Ranking nanobody variants against an S4 domain protein

The target is an RNA-binding S4 domain-containing protein from Bdellovibrionota.

Target sequence: MQDFIPPKPPKSFRIVLELNRSEKRLDAVLLAAIKAQSEDLNLREITRTQYKELFKDGKILIKGQRATPSSSVAKGVTYVDILGFKNK

Starting nanobody, numbered sequentially along the chain: QVQLVESGGGLVQAGGSLRLSCAASRYDPDLITRAWFRRAPGKEREFVAAISWLSGITYYADSVKGRFTISRDHAKNTVSLQMNSLRPEDTAVYYCAIGDIVATNVIPDALDYWGQGTRVTVSA

Predicted structure:
Amino acid sequence: MQDFIPPKPPKSFRIVLELNRSEKRLDAVLLAAIKAQSEDLNLREITRTQYKELFKDGKILIKGQRATPSSSVAKGVTYVDILGFKNK
Amino acid sequence: QVQLVESGGGLVQAGGSLRLSCAASRYDPDLITRAWFRRAPGKEREFVAAISWLSGITYYADSVKGRFTISRDHAKNTVSLQMNSLRPEDTAVYYCAIGDIVATNVIPDALDYWGQGTRVTVSA
Repeated sequence: MQDFIPPKPPKSFRIVLELNRSEKRLDAVLLAAIKAQSEDLNLREITRTQYKELFKDGKILIKGQRATPSSSVAKGVTYVDILGFKNK
Repeated sequence: QVQLVESGGGLVQAGGSLRLSCAASRYDPDLITRAWFRRAPGKEREFVAAISWLSGITYYADSVKGRFTISRDHAKNTVSLQMNSLRPEDTAVYYCAIGDIVATNVIPDALDYWGQGTRVTVSA
């Protein structure tokens, strides 16, 4: 099994999701990870409306591809890149 | 239901090394995060390092990168923190914690189980 780390887009914040089992909803597991970190405090305080807009605007990427809230997430490591969210 | 026991703390001079260990009383496959935090006198707990029990991916606070190494031992169900080039500002009680989410600067509320801590004192 080879490790693959996708290139990180410029001015993005990367969340590393690691799951012991697959999950059906990216939006749920990603929000839990956003709330569990203290690296970007503005992101941690994201409102539900702002979070939905990130998905709608294509600002949540997996392997450079736009992710949807209902995307499943496989067991193992998934790198999720969040574009354009300001720290202020 | 998981008990964590830290060991390896003590007094060391600046520039020295210590190795901390944390043993868990049982294995829970859903608890994939192993982390070290520390609390200096008069300060809040701060993240030091974390490792994924499954993937082995490691995360470090900026203040310890290059000096501290977190590692895991599956056979002993332990996590260790090798602390090199110690400085007086590393003086703190060090806590082992486990939970189900791994992140850089993971917050304490995301960890489910905590040890009682081991004291590290670094003299000038």

Every structure and every verdict on binding here comes from computation, not from experiment.

Problem: The starting design is the current lead. What happens with the replacement Leu54Asn, in the binder's CDR2 loop?

Solution: The mutant ranks about the same, and the lead is unchanged. Leucine rests against target Asn20, while asparagine only grazes Asn20 and Glu18. The leucine's packing therefore seems to contribute little.

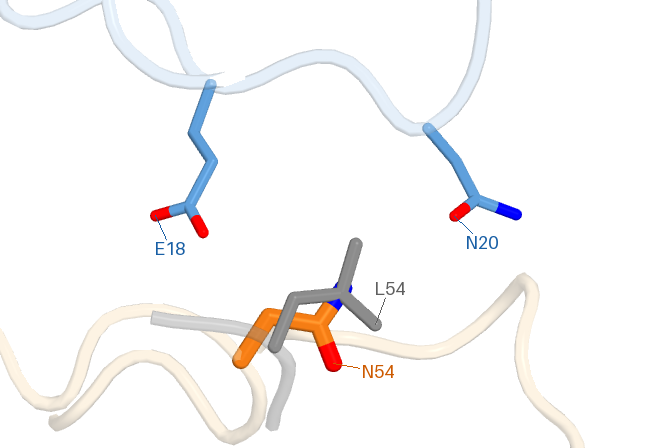
Leu54Asn beside target Glu18 and Asn20, with the old side chain in gray, the new one in orange and target residues in blue. These views use one predicted model apiece and draw its polar contacts as dashes; the text counts only contacts that most of the models share.

Problem: How does Ile101Ala, in CDR3, compare with the current lead?

Solution: It scores far below. Isoleucine lies against target Ala32 and Ala36 on a helix, and with alanine the binder has no reliably predicted position. Such small target residues probably need a long hydrophobic side chain to reach and cover them. Ile101 stays.

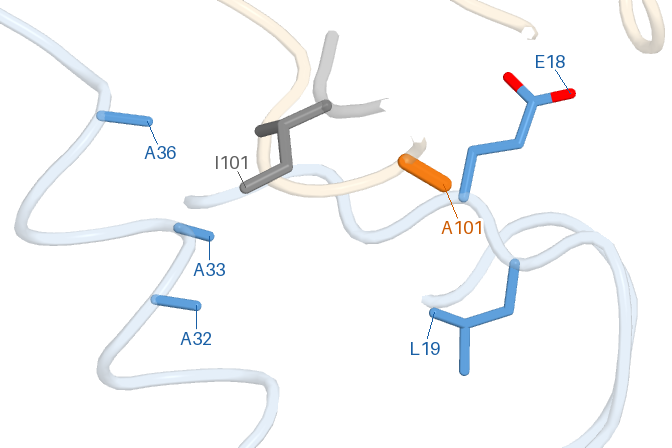
Ile101Ala laid onto the earlier design's pose, with target Ala32, Ala33 and Ala36.

Problem: What does Ser52His do in CDR2?

Solution: Predicted affinity falls sharply, so serine is kept. Ser52 forms a hydrogen bond to target Glu18, on a strand, and the histidine mutant yields no trustworthy complex. Histidine can form hydrogen bonds too, but its ring may not fit where the small hydroxyl does.

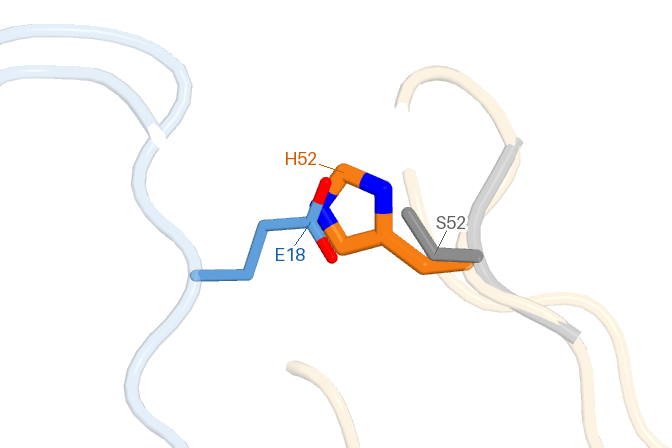
Ser52His laid onto the earlier design's pose, next to target Glu18.

Problem: Where does Ile32Tyr, in the binder's CDR1, rank?

Solution: It ranks worse and is set aside. The isoleucine leans on target Glu18, whose side chain offers a short hydrocarbon stem beneath its charge. The mutant's placement is uncertain, so we can only suspect that an aromatic ring suits this spot less well.

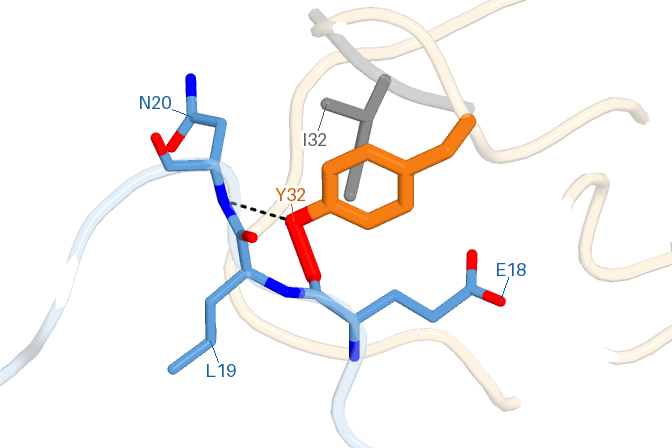
Ile32Tyr with target Glu18, Leu19 and Asn20.

Problem: What about the same exchange in CDR3, Ile107Tyr?

Solution: This mutant comes out behind in the prediction, and Ile107 remains. The isoleucine shares a backbone-to-backbone hydrogen bond with target Ala36 and nestles against Ala36 and Ser38. With tyrosine, no dependable arrangement emerges. Perhaps the larger side chain keeps the loop from settling against the end of the helix.

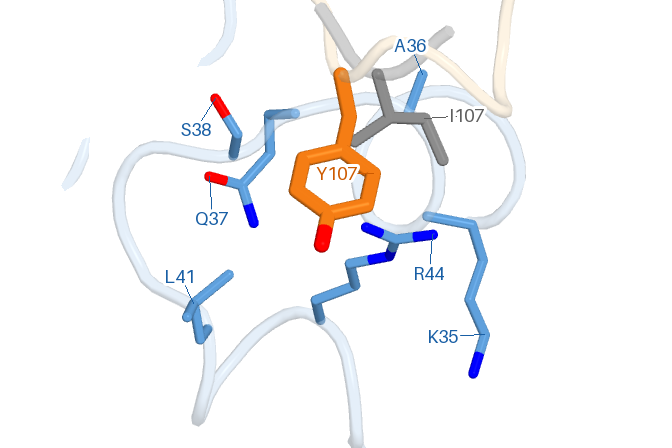
Ile107Tyr with target Lys35, Ala36, Ser38 and Arg44.

Problem: What is the effect of Thr104Pro, in the middle of CDR3?

Solution: The predicted effect is strongly positive, and this mutant becomes the current lead. Threonine only brushes the target loop of Gln37, Ser38 and Glu39. Proline sits against Gln37 and Glu39, and its backbone forms a hydrogen bond with that of Ser38. Because the proline ring restricts the backbone, it plausibly holds CDR3 in a shape that matches the target loop while also adding packing surface.

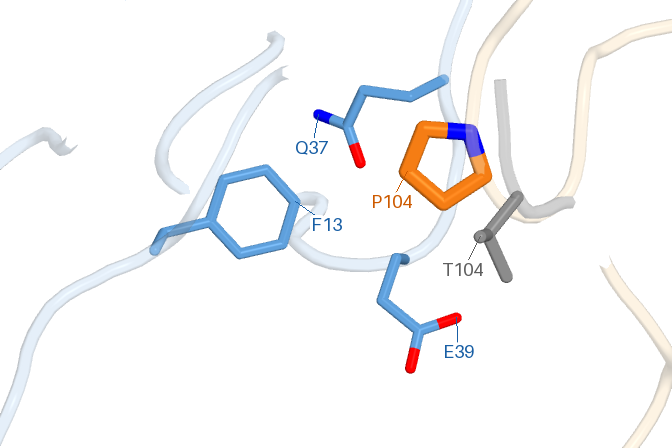
Thr104Pro with target Phe13, Gln37 and Glu39.

Problem: With Pro104 in place, how does Val102Lys fare in CDR3?

Solution: It scores below the current lead and is not kept. Valine makes only faint contact with target Val16, whereas lysine forms a salt bridge with target Glu18. That gain does not explain the loss in rank. Stripping water from lysine may cost more than the bridge returns, or lysine may disturb the binder residues already gathered around Glu18.

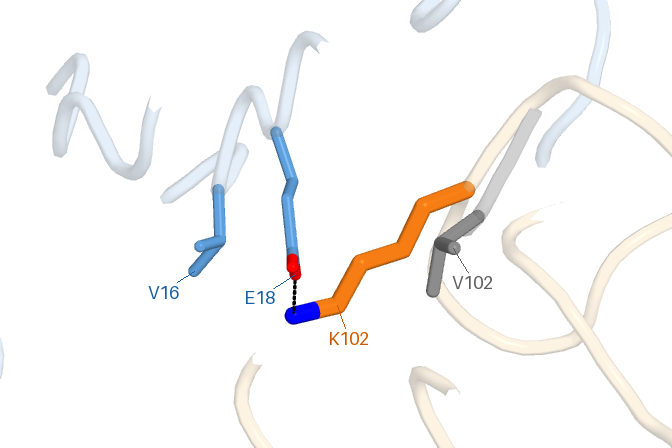
Val102Lys with target Val16 and Glu18.

Problem: What follows from Pro104Tyr, which puts an aromatic side chain in CDR3?

Solution: The mutant ranks far worse, so proline stays. Pro104 has its packing against target Gln37 and Glu39 and its backbone bond with Ser38, while the tyrosine version cannot be placed with confidence. This fits the idea that the position benefits from a compact, constrained residue, which neither threonine nor tyrosine matches as proline does.

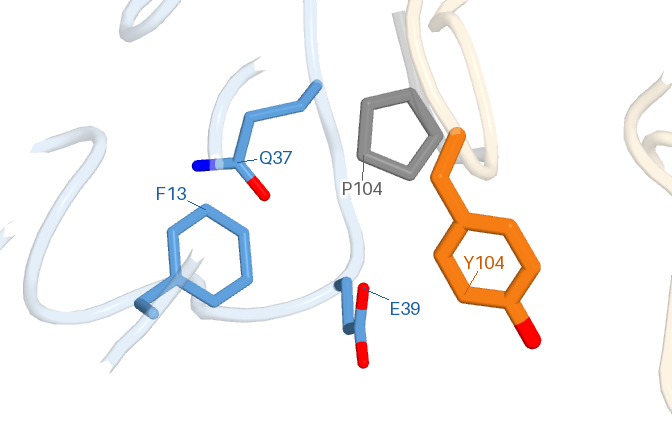
Pro104Tyr with target Phe13, Gln37 and Glu39.

Problem: How does Leu54Asn in CDR2 behave now that the lead carries Pro104?

Solution: Predicted affinity is again essentially level, and leucine is retained. As before, packing against target Asn20 gives way to glancing contact with Glu18 and Asn20. The change in CDR3 does not appear to alter the response at this site.

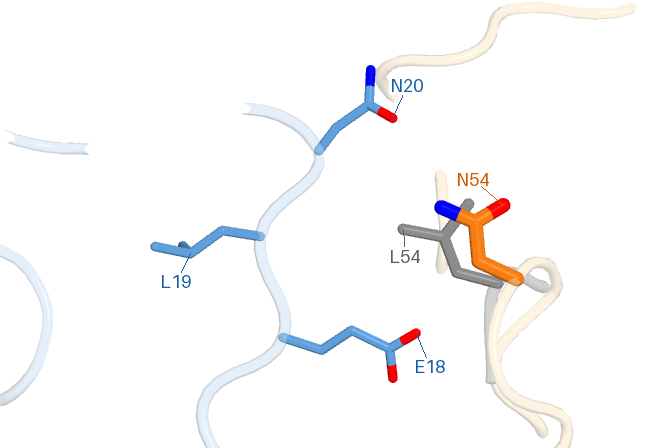
Leu54Asn with target Glu18, Leu19 and Asn20.

Problem: Which way does Ile107Trp, in CDR3, move the prediction?

Solution: The mutant comes out far behind, and Ile107 is kept. In the current lead, isoleucine touches target Ala36, Ser38 and Arg44. Tryptophan preserves the backbone bond with Ala36 and the packing against Ala36 and Arg44, but loses Ser38. That seems a small difference for so large a drop. Taken with the tyrosine result, it suggests that a broad aromatic ring fits here less well than a branched aliphatic chain.

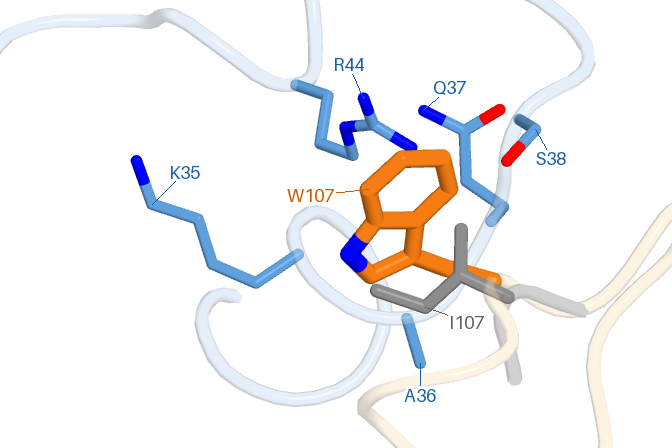
Ile107Trp with target Ala36, Ser38 and Arg44.

Problem: Asn105Asp turns an amide in CDR3 into a carboxylate. What is the result?

Solution: The predicted effect is strongly negative, so Asn105 stays. Asparagine lies against target Ser38, is tied to it by hydrogen bonds involving the backbone, and also bonds to target Glu39. The aspartate mutant has no convincing docked position. Aspartate has nearly the same shape, but its side chain cannot donate a hydrogen bond, and its negative charge probably repels Glu39.

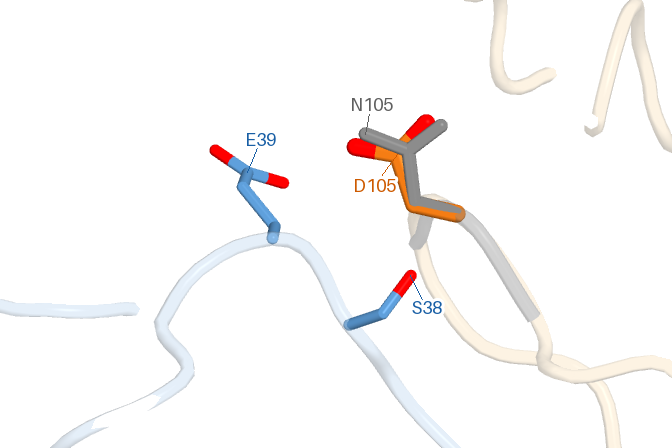
Asn105Asp with target Ser38 and Glu39.

Problem: What does Pro29His do in CDR1?

Solution: It scores about even with the current lead, which stands. The backbone of Pro29 forms a hydrogen bond to target Asn20, while histidine keeps no consistent contact with the target. That bond appears to be dispensable.

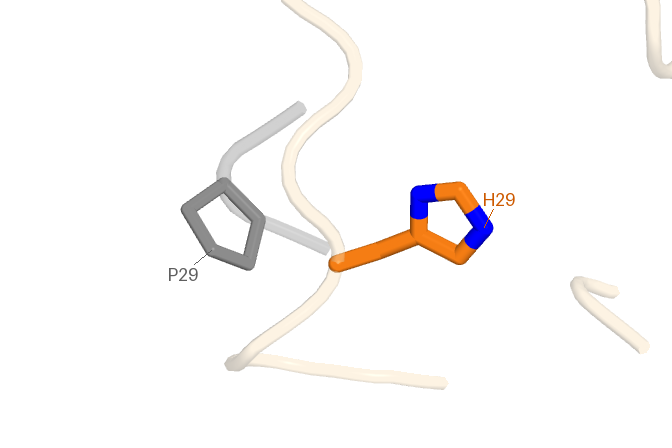
Pro29His with the old binder laid onto the new pose, and no target residue near enough to be drawn.

Problem: How does Ala103Val, in CDR3, compare?

Solution: Predicted affinity rises, and the mutant becomes the current lead, carrying both Val103 and Pro104. Alanine contacts target Ala36 and Gln37. Valine keeps these and extends to target Ala33, so its extra methyl groups likely cover more of the helix's nonpolar face. There is a trade next door, where Pro104 loses its packing against target Gln37 and its backbone bond with Ser38, yet the balance is favorable.

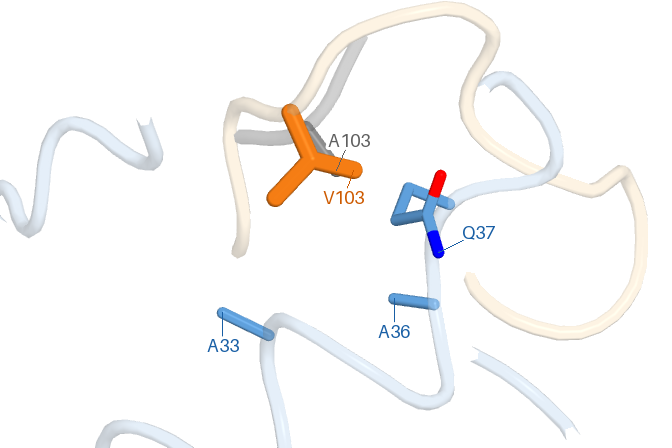
Ala103Val with target Ala33, Ala36 and Gln37.

Problem: What happens when Asp30Glu lengthens an acidic side chain in CDR1?

Solution: The predicted effect is neutral, and Asp30 is retained. Aspartate has a hydrogen bond to target Asn20 and a salt bridge with target Arg21. Glutamate keeps only the salt bridge. The charge pairing may matter more than the bond to Asn20, although no mutant here removes the charge to test that.

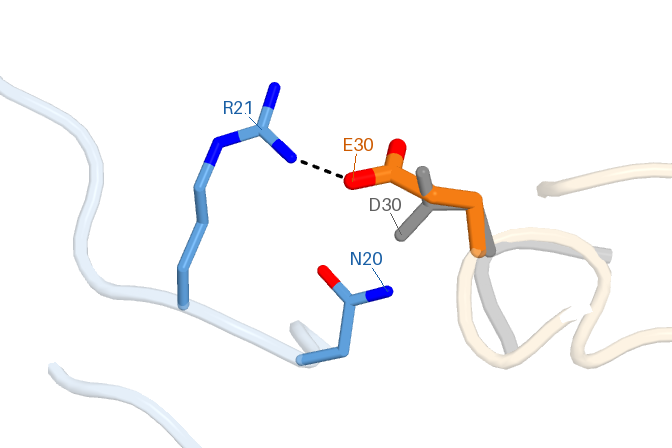
Asp30Glu with target Asn20 and Arg21.

Problem: Where does Leu54His, in CDR2, rank?

Solution: It ranks better, so His54 joins Val103 and Pro104 in the current lead. By this stage leucine only skims target Glu18 and Asn20, and histidine does the same. The contacts do not account for the improvement. Polarity alone is a doubtful explanation, since asparagine makes no difference in the earlier leads.

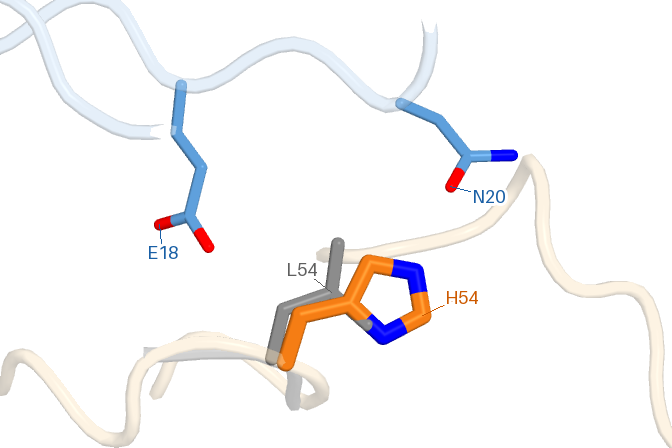
Leu54His with target Glu18 and Asn20.

Problem: What is the effect of Val103Tyr in CDR3?

Solution: The mutant scores far below the current lead, and valine stays. Val103 fits against target Ala33, Ala36 and Gln37, whereas the tyrosine complex is too uncertain to interpret. With valine ahead of both alanine and tyrosine, the space seems to reward modest bulk but lack room for a large ring.

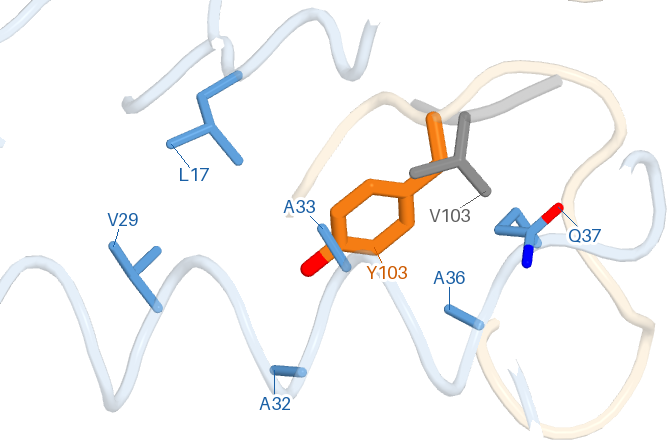
Val103Tyr with target Leu17, Val29, Ala32, Ala33, Ala36 and Gln37.

Problem: How does Ile57Thr fare in CDR2?

Solution: Predicted affinity falls steeply, so Ile57 is kept. Isoleucine makes a hydrophobic contact with target Val77, on a strand, and the threonine mutant finds no well-defined position. Threonine is also branched, but it is shorter and carries a hydroxyl, which probably makes it a poor partner for valine.

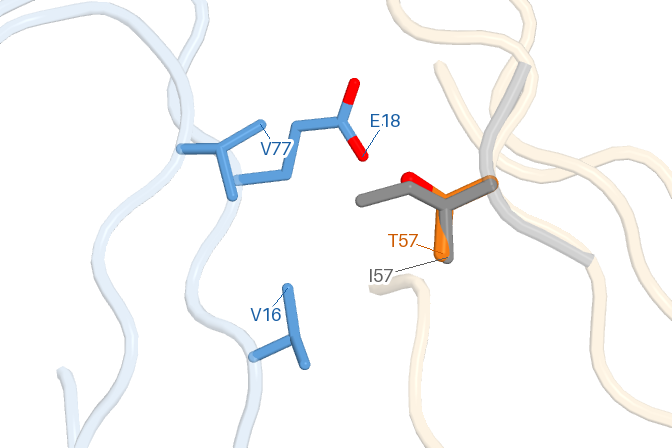
Ile57Thr with target Val16, Glu18 and Val77.

Problem: Ser52Thr adds a methyl group in CDR2. What does that do?

Solution: The mutant comes out far behind in the prediction, and serine remains. Threonine still has a hydroxyl like the one that bonds Ser52 to target Glu18, yet no reliable complex is predicted. The methyl may crowd its neighbors or turn the hydroxyl away. Together with the histidine result, this points to a site with very little spare room.

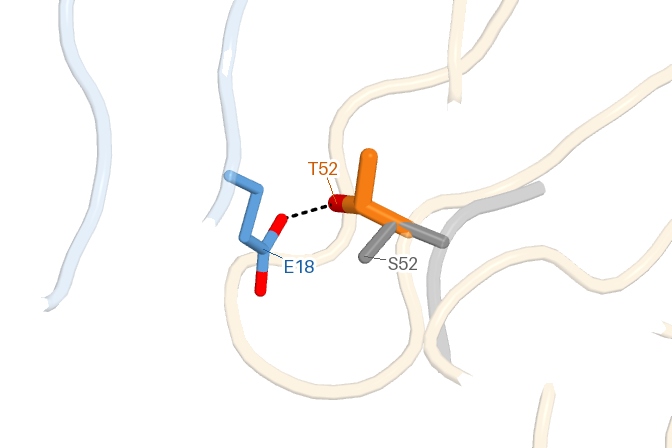
Ser52Thr with target Glu18.

The best design overall carries Leu54His, Ala103Val and Thr104Pro. It ranks far better than the starting nanobody, and its interface is predicted with confidence.

Final sequence: QVQLVESGGGLVQAGGSLRLSCAASRYDPDLITRAWFRRAPGKEREFVAAISWHSGITYYADSVKGRFTISRDHAKNTVSLQMNSLRPEDTAVYYCAIGDIVVPNVIPDALDYWGQGTRVTVSA

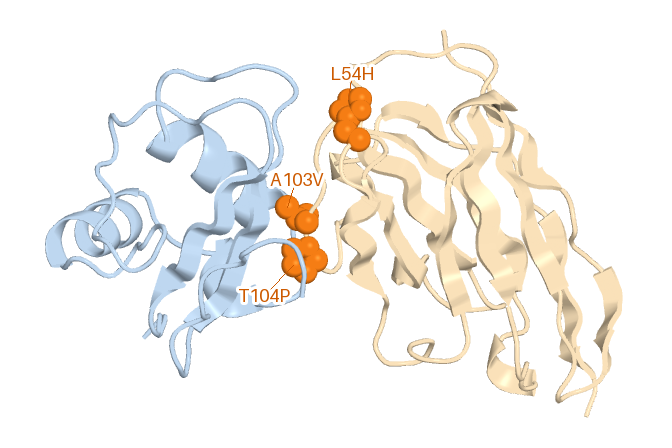
The whole final complex, with the target in pale blue, the binder in pale orange and the side chains that differ from the start as orange spheres.

What, then, does this target want from a binder? Along the target helix at Ala33 and Ala36, the predictions favor branched aliphatic side chains from CDR3: Ile101, Val103 and Ile107, the last also reaching target Arg44. Size matters in both directions. Alanine ranks lower at binder positions 101 and 103, and so do the aromatic residues tried at 103 and 107. Binder Ala110 also rests on this helix but is not varied.

At the target loop around Ser38 and Glu39, the predictions favor proline at binder position 104 and a neutral hydrogen bond donor, asparagine, at 105. Tyrosine at the former and a negative charge at the latter are best avoided.

On the target's strands, they favor a small hydroxyl at binder position 52 to bond with Glu18, isoleucine at 32 to lie against that same glutamate, and a hydrophobic isoleucine at 57 to meet Val77. Binder Ser55 also bonds to Glu18, though its importance is untested. Enlarging Ser52, putting tyrosine at 32 or threonine at 57, and reaching for Glu18 with lysine at 102 all lower predicted affinity.

The region near target Asn20 and Arg21 is more forgiving. Binder position 29 tolerates histidine, position 30 accepts either acidic residue opposite Arg21, and at position 54 the predictions prefer histidine for reasons the contacts leave open.